# Substitutions in a minibinder against a formylmethanofuran dehydrogenase subunit E domain protein

The target was a formylmethanofuran dehydrogenase subunit E domain-containing protein from unclassified Candidatus Bathyarchaeota.

Target sequence: MKTAKSEINEELTSLIEKAADFHGHLGPFLVIGVRMGSSAKKVFNENAGESDELRVTARLPLLTPFSCILDGIQATTRCTVGNQKLRMENSQEKIAVYFEQENSDKTLRLHVNPKIIEYLKNRYSERASNEELAQEIASMPQSQLFIIEKR

Starting binder: GPTPDEVEALELFRRLMLIAMSELEEDALSPERRAEHRAAIASYAERLSRLDLSPEARARFEELERYFASR

Backbone model:
Amino acid sequence: MKTAKSEINEELTSLIEKAADFHGHLGPFLVIGVRMGSSAKKVFNENAGESDELRVTARLPLLTPFSCILDGIQATTRCTVGNQKLRMENSQEKIAVYFEQENSDKTLRLHVNPKIIEYLKNRYSERASNEELAQEIASMPQSQLFIIEKR
Amino acid sequence: GPTPDEVEALELFRRLMLIAMSELEEDALSPERRAEHRAAIASYAERLSRLDLSPEARARFEELERYFASR
């Protein structure tokens, strides 16, 4: 099995740096948001990014650090609350983000894998730093981070 | 360095965050687990209310109170 470093590349590193600059700090939930946005861009830009705009609905706890996911998505996709392409809904029970394109039947639904929440909880209990955990999330395979449902 | 109250506040915030994370990883909490979480949240909030909090720590405390009260 490849190491976690096999998932890091220059493009992901650049997106994370941009997101952290916008957001004001680096943490694992910010990186989860960047990884969600990157996944969506790959799915939609390859097929329909030539004609139609992306829209996002995020269901997550509106509490830091969980809400930092929103900034990662905004910085990566440029779907923002301000330009009305991102809508947020408070949920205390799961983290799920829904991507859709205006003139397409194609959708992408990403659920953060509960095992990742458990992992982060255990690491925070061990007093791991936000920066350390952000690096770990950046390096994990996408299949470990998300449960993906295509339309 | 940080005052003893600042150290205790950071620890209590961490414990509250861990409760919030536990609620995310469980699709359905038993009534017993939910009651345990509510008691712990109330206990930590009581301890936080007795500390001399910086403005930043007070804002975090208020954010956490709003979050758990909305449940």

All structures and outcomes described here were computed predictions, and none was measured experimentally.

## 1. Positions 18, 24 and 60

The first candidate changed the binder's L to M at position 18, L to K at 24 and R to Y at 60. On helix 1, L18 had touched target K121, and L24 had nestled among target P61, F66, E93, K94 and I95. R60, on helix 3, had hydrogen-bonded to target T64.

With these installed, the binder was predicted to be far inferior. No reliable pose emerged. Burying a charge at 24 was a plausible cause, though not an isolated one.

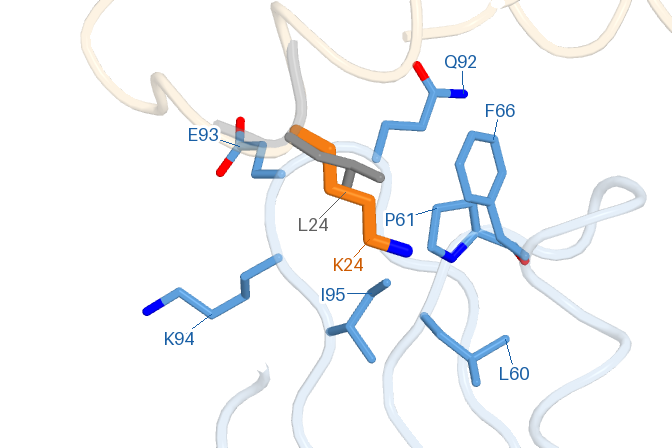
L to K at position 24, laid onto the parent's pose near target P61, F66 and I95, with the old side chain gray, the new one orange and target residues blue. These views use one predicted model apiece and draw its polar contacts as dashes; some don't hold up in repeat predictions, and the text doesn't count them.

## 2. Position 21

The substitution was M to F at position 21, where the helix 1 methionine had lain against target F66, I117, L120, K121 and Y124.

After this change, the binder was predicted to bind tighter, and it became the parent. The ring traded I117 for target F29, perhaps suiting this aromatic pocket. Elsewhere, binder R14 gained a hydrogen bond to the target's S125 backbone, and binder M17 moved from target P65 to L63 and F66.

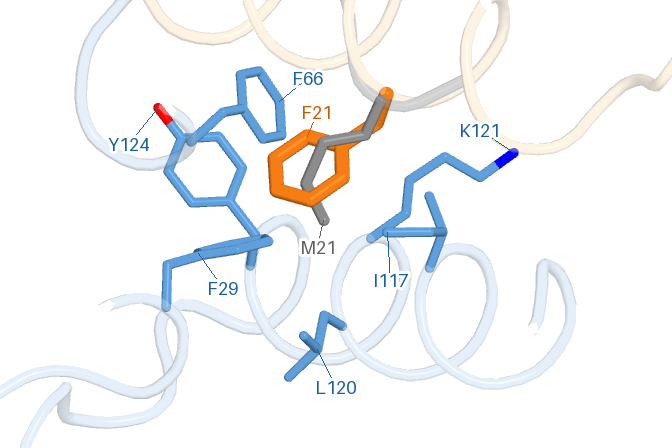
M to F at position 21, among target F29, F66, L120 and Y124.

## 3. Position 39

A to R at position 39 altered a helix 2 site with no persistent target contact.

In predicted binding, the variant was essentially unchanged, and the parent stayed. Arginine found no lasting partner either, which probably explained the indifference.

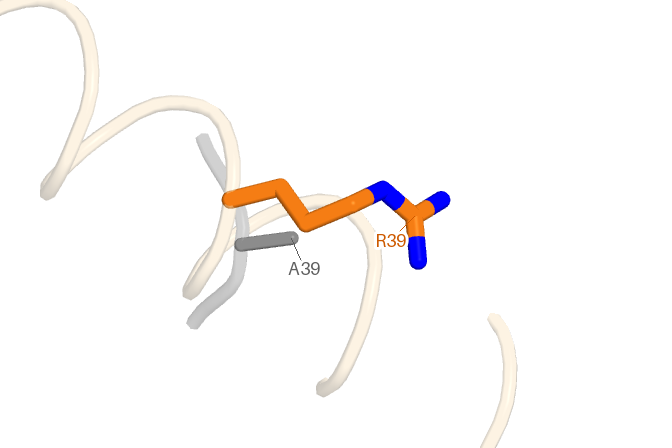
A to R at position 39, with no target residue close enough to draw.

## 4. Position 23

E to L at position 23 replaced a helix 1 glutamate that had only grazed target Q92 and E93.

Applied to the parent, it was predicted to be highly detrimental. Leucine brushed Q92, and the contacts that binder R14 and M17 had gained in candidate 2 disappeared. This polar rim may disfavor a greasy side chain, but such slight contact hardly explained the size of the loss.

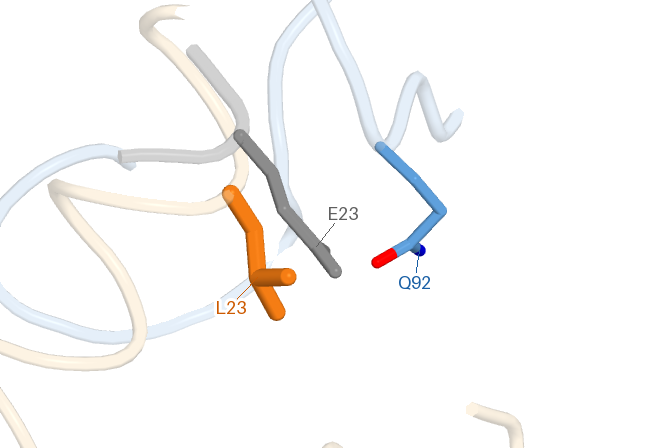
E to L at position 23, beside target Q92.

## 5. Positions 14, 18 and 21

This candidate combined R to I at position 14, L to I at 18 and F to K at 21. R14 had engaged target S125 and R127, L18 had touched target Y124 and S125, and F21 had occupied the aromatic pocket.

With all three installed, the binder was expected to be much poorer. It could not be placed with confidence. Lysine in a hydrophobic pocket seemed the likeliest culprit, although the isoleucines may have contributed.

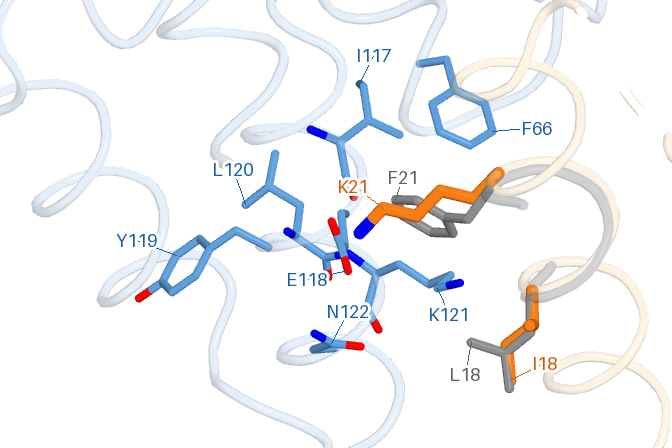
F to K at position 21 and L to I at 18, laid onto the parent's pose near target F66, L120 and K121.

## 6. Positions 22, 25 and 61

Next came S to A at position 22, E to A at 25 and F to L at 61. S22 had hydrogen-bonded to target K121. E25 had formed a salt bridge with that lysine while lying against target I117 and the like-charged E118. F61 had made no stable target contact.

After these substitutions, modelled binding was about as before, and the parent was kept. A22 skimmed K121, A25 still touched I117 and E118, and L61 remained uninvolved. Binder E63 also lost its hydrogen bonds to target T64. The lost bonds were perhaps dispensable, or offset by reduced repulsion from E118.

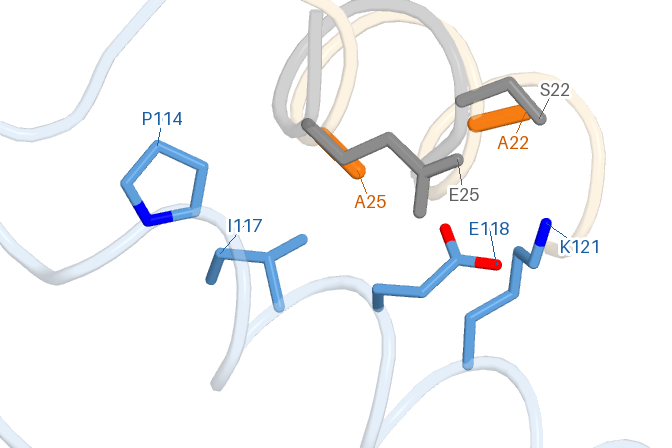
E to A at position 25 and S to A at 22, near target I117, E118 and K121.

## 7. Positions 21, 23 and 70

F to L at position 21 came with E to D at 23 and S to Y at 70. F21 had filled the aromatic pocket, E23 had sat at the rim, and loop residue S70 had hydrogen-bonded to target N90 and Q92.

Binding-wise, the variant was predicted to be severely impaired. Without a trustworthy pose, the missing ring, shorter acid and bulky tyrosine could not be told apart as causes.

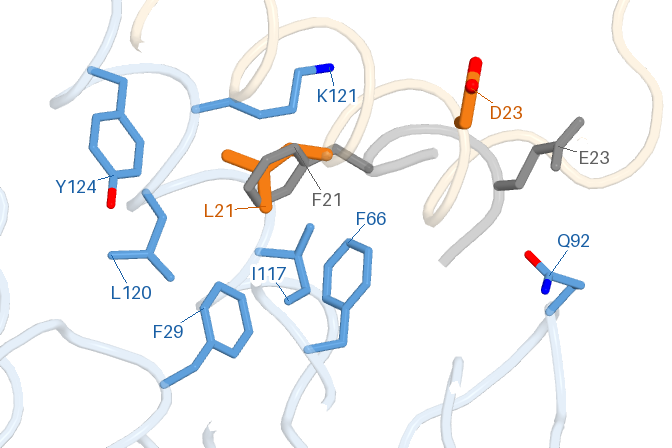
F to L at position 21 and E to D at 23, with target F29, F66, Q92 and Y124.

## 8. Position 64

L to W at position 64 enlarged a helix 3 residue that had rested on target L63.

This substitution was computed to be detrimental to binding. Tryptophan still met only L63, while binder M17 lost target L63 and F66, and binder R14 lost its S125 bond. The large indole may have nudged the neighboring interface.

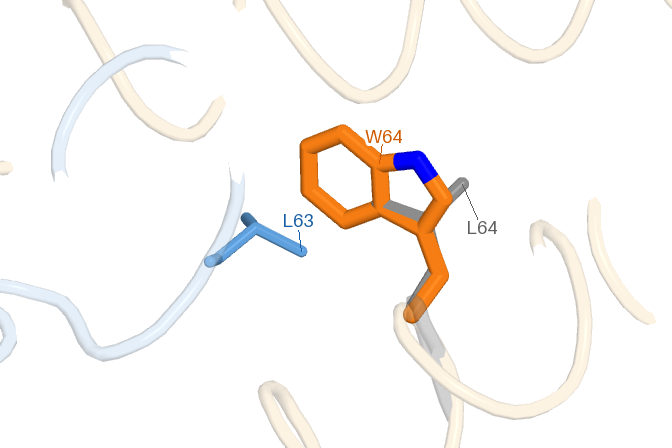
L to W at position 64, against target L63.

## 9. Positions 14, 24 and 70

The candidate carried R to W at position 14, L to F at 24 and S to Q at 70. On the target, R14 had met S125 and R127, L24 the hollow around P61, F66 and I95, and S70 both N90 and Q92.

With these installed, the binder was modelled as greatly inferior. No convincing pose was found. Phenylalanine might have overfilled the hollow, but the other changes could not be excluded.

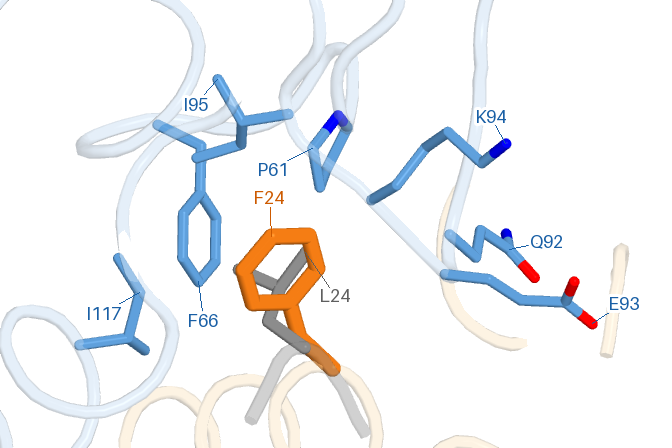
L to F at position 24, among target P61, F66 and I95.

## 10. Position 67

Y to F at position 67 removed a hydroxyl from helix 3. The tyrosine had lain against target P61, L63 and Q92, with its backbone hydrogen-bonded to Q92.

After this substitution, the binder was expected to bind far more loosely. The ring kept its neighbors, but the backbone bond vanished, as did the bond from binder R14 to target S125. Neither involved the hydroxyl, so its apparent importance remained unexplained.

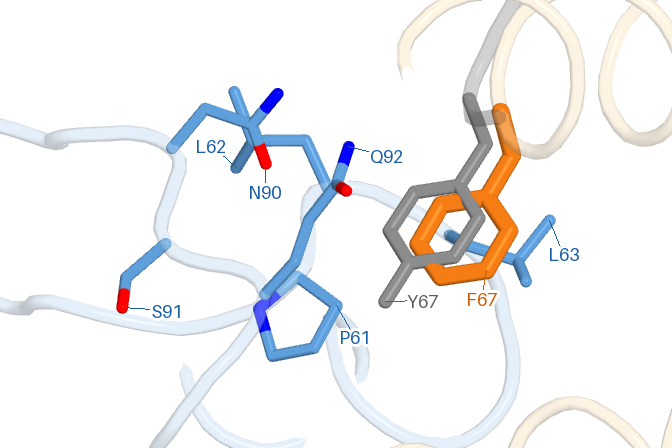
Y to F at position 67, beside target P61, L63 and Q92.

## 11. Position 24

L to S at position 24 replaced the leucine seated among target P61, F66, E93, K94 and I95.

In predicted binding, the variant was badly impaired. Serine retained only F66, suggesting that a small polar side chain left this largely hydrophobic hollow unfilled.

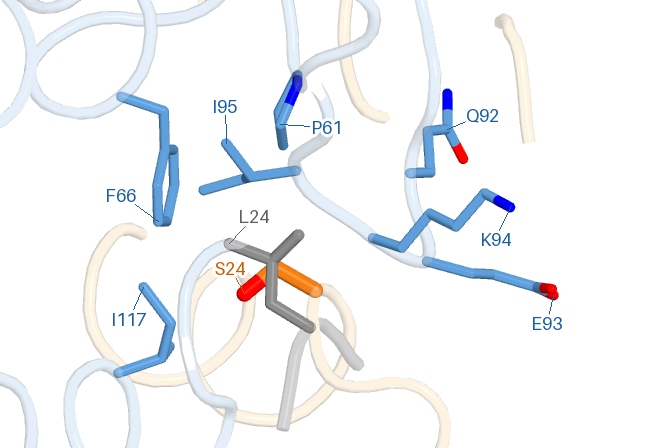
L to S at position 24, with target P61, F66 and I95.

## 12. Position 68

F to E at position 68 changed a helix 3 residue that had lightly brushed target Q92.

Applied to the parent, it was predicted to be very harmful to binding. Glutamate held no lasting target contact, and the binder shifted, bringing its F13 against target Y124 and N130. The phenylalanine may have helped indirectly, by supporting the binder's own packing.

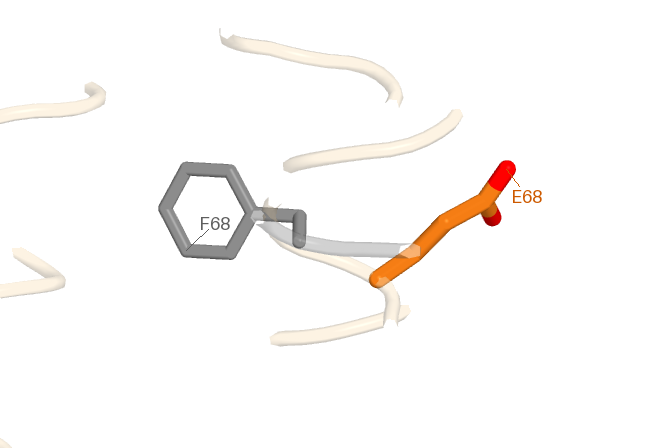
F to E at position 68, with the parent laid onto the new pose and no target residue close enough to draw.

## 13. Position 17

M to W at position 17 replaced a helix 1 methionine spanning target L63, F66 and Y124.

With tryptophan installed, the binder was predicted to be much weaker. The indole touched target P65, F66 and Y124, but binder L18 left target Y124 and S125, and binder S22 lost its bond to K121. A bulky, rigid ring probably fitted less well than flexible methionine.

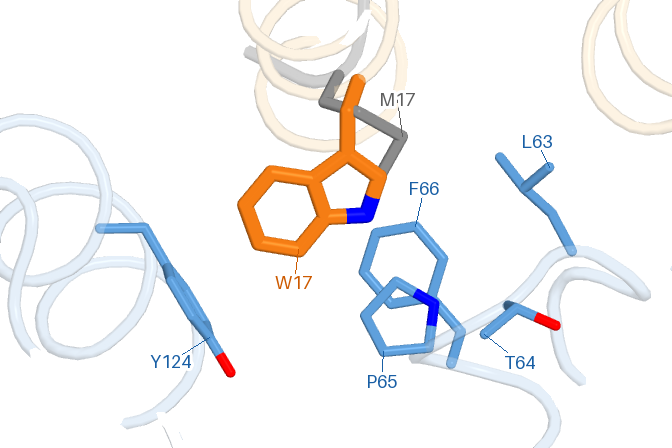
M to W at position 17, near target L63, P65, F66 and Y124.

## 14. Positions 20, 23 and 63

A to V at position 20 accompanied E to R at 23 and E to V at 63. A20 had touched target F66, E23 had skirted target Q92 and E93, and E63 had leaned on target L63 while hydrogen-bonding to the backbone and side chain of T64.

After these changes, computed binding was far looser. V20 added target P61 and R23 hydrogen-bonded to Q92, but V63 scarcely reached L63. Losing the T64 bonds was unlikely to be the whole story, since candidate 6 had tolerated that. Crowding at 20 or charge reversal at 23 may have mattered.

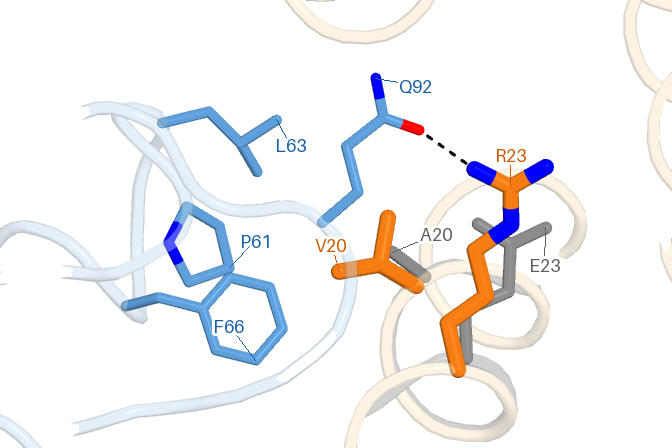
A to V at position 20 and E to R at 23, near target P61, F66 and Q92.

## 15. Positions 25, 27 and 64

This candidate joined E to A at position 25, D to P at 27 and L to F at 64. E25 had paired with target K121 beside I117 and E118, loop residue D27 had hardly reached target P114, and L64 had rested on target L63.

Binding-wise, the variant was predicted to be improved, and it became the parent. A25 kept I117 and E118, P27 settled against P114, F64 stayed on L63, and binder Y67 added target N90. Removing acids near E118 and adding nonpolar packing plausibly helped, though no single substitution could be credited.

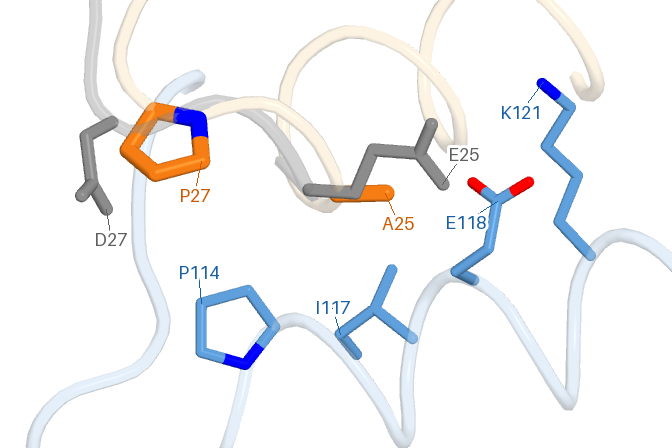
E to A at position 25 and D to P at 27, beside target P114, I117, E118 and K121.

## 16. Positions 18, 21 and 68

L to K at position 18 came with F to M at 21 and F to Y at 68. In this parent, L18 had only grazed target K121 and S125, F21 had filled the aromatic pocket, and F68 had skimmed target Q92.

Together, they were predicted to be roughly neutral for binding, so the parent stood. K18 and Y68 stayed peripheral, M21 exchanged target F29 for I117, and binder R14 lost its S125 bond and R127 packing. Phenylalanine's earlier advantage perhaps depended on context, or the other substitutions compensated.

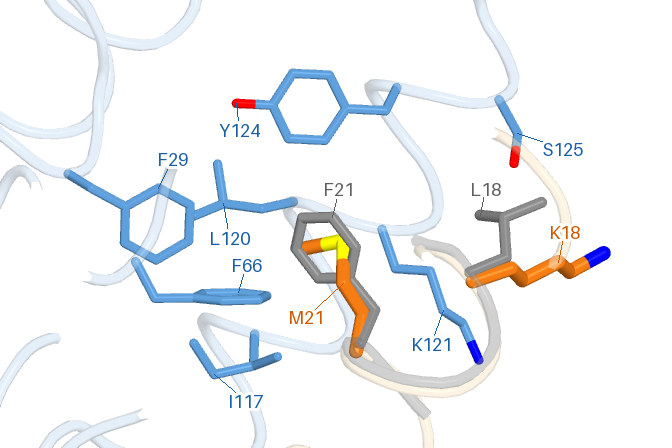
F to M at position 21 and L to K at 18, with target F29, F66, K121 and Y124.

## 17. Position 58

R to Q at position 58 altered a helix 3 residue without sustained target contact.

After this substitution, the binder was expected to bind much as before, and the parent was retained. Glutamine likewise stayed out of the interface, presumably the reason so little changed.

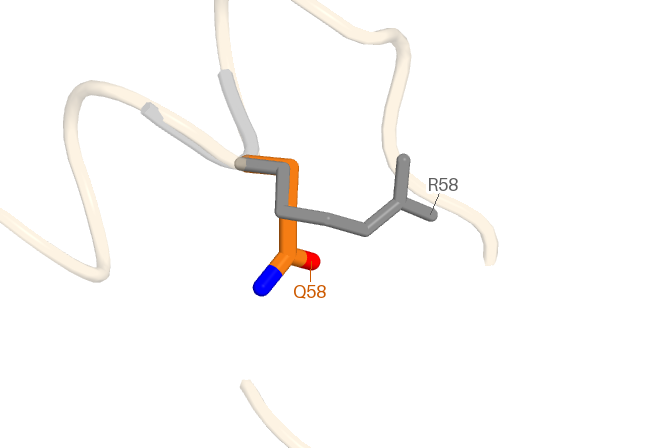
R to Q at position 58, with no target residue near enough to show.

## The best design and what the predictions favored

Candidate 15 was the best overall, with predicted binding far better than the starting binder's. It carried M to F at position 21, E to A at 25, D to P at 27 and L to F at 64.

Final binder: GPTPDEVEALELFRRLMLIAFSELAEPALSPERRAEHRAAIASYAERLSRLDLSPEARARFEEFERYFASR

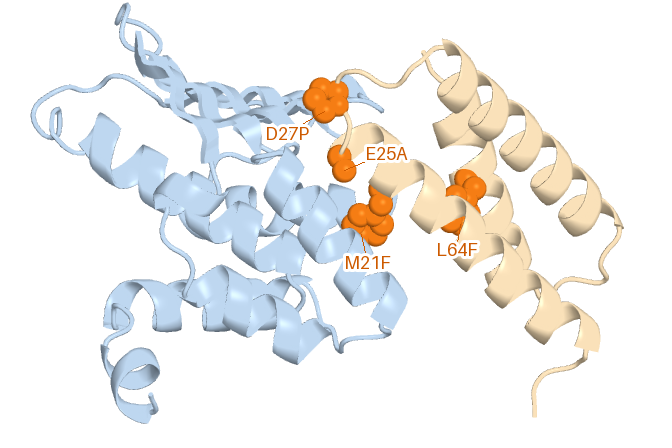
The whole final complex, with the target pale blue, the binder pale orange and side chains that differ from the start as orange spheres.

The predictions favored a closely fitted hydrophobic face on binder helix 1 around target F66: flexible methionine at 17, small alanine at 20, phenylalanine at 21 (with methionine workable) and leucine at 24. On helix 3 they favored tyrosine at 67, against target P61, L63 and Q92. Alanine at 25, proline at 27 and phenylalanine at 64 were favored as a set. Binder R14, S22, R60, E63 and S70 supplied hydrogen bonds, though none was tested alone.

The predictions argued against serine at 24, tryptophan at 17 or 64, phenylalanine at 67 and, less certainly, buried charges at 21 or 24. They also favored keeping binder E23 and an aromatic residue at 68, even though both made little contact with the target.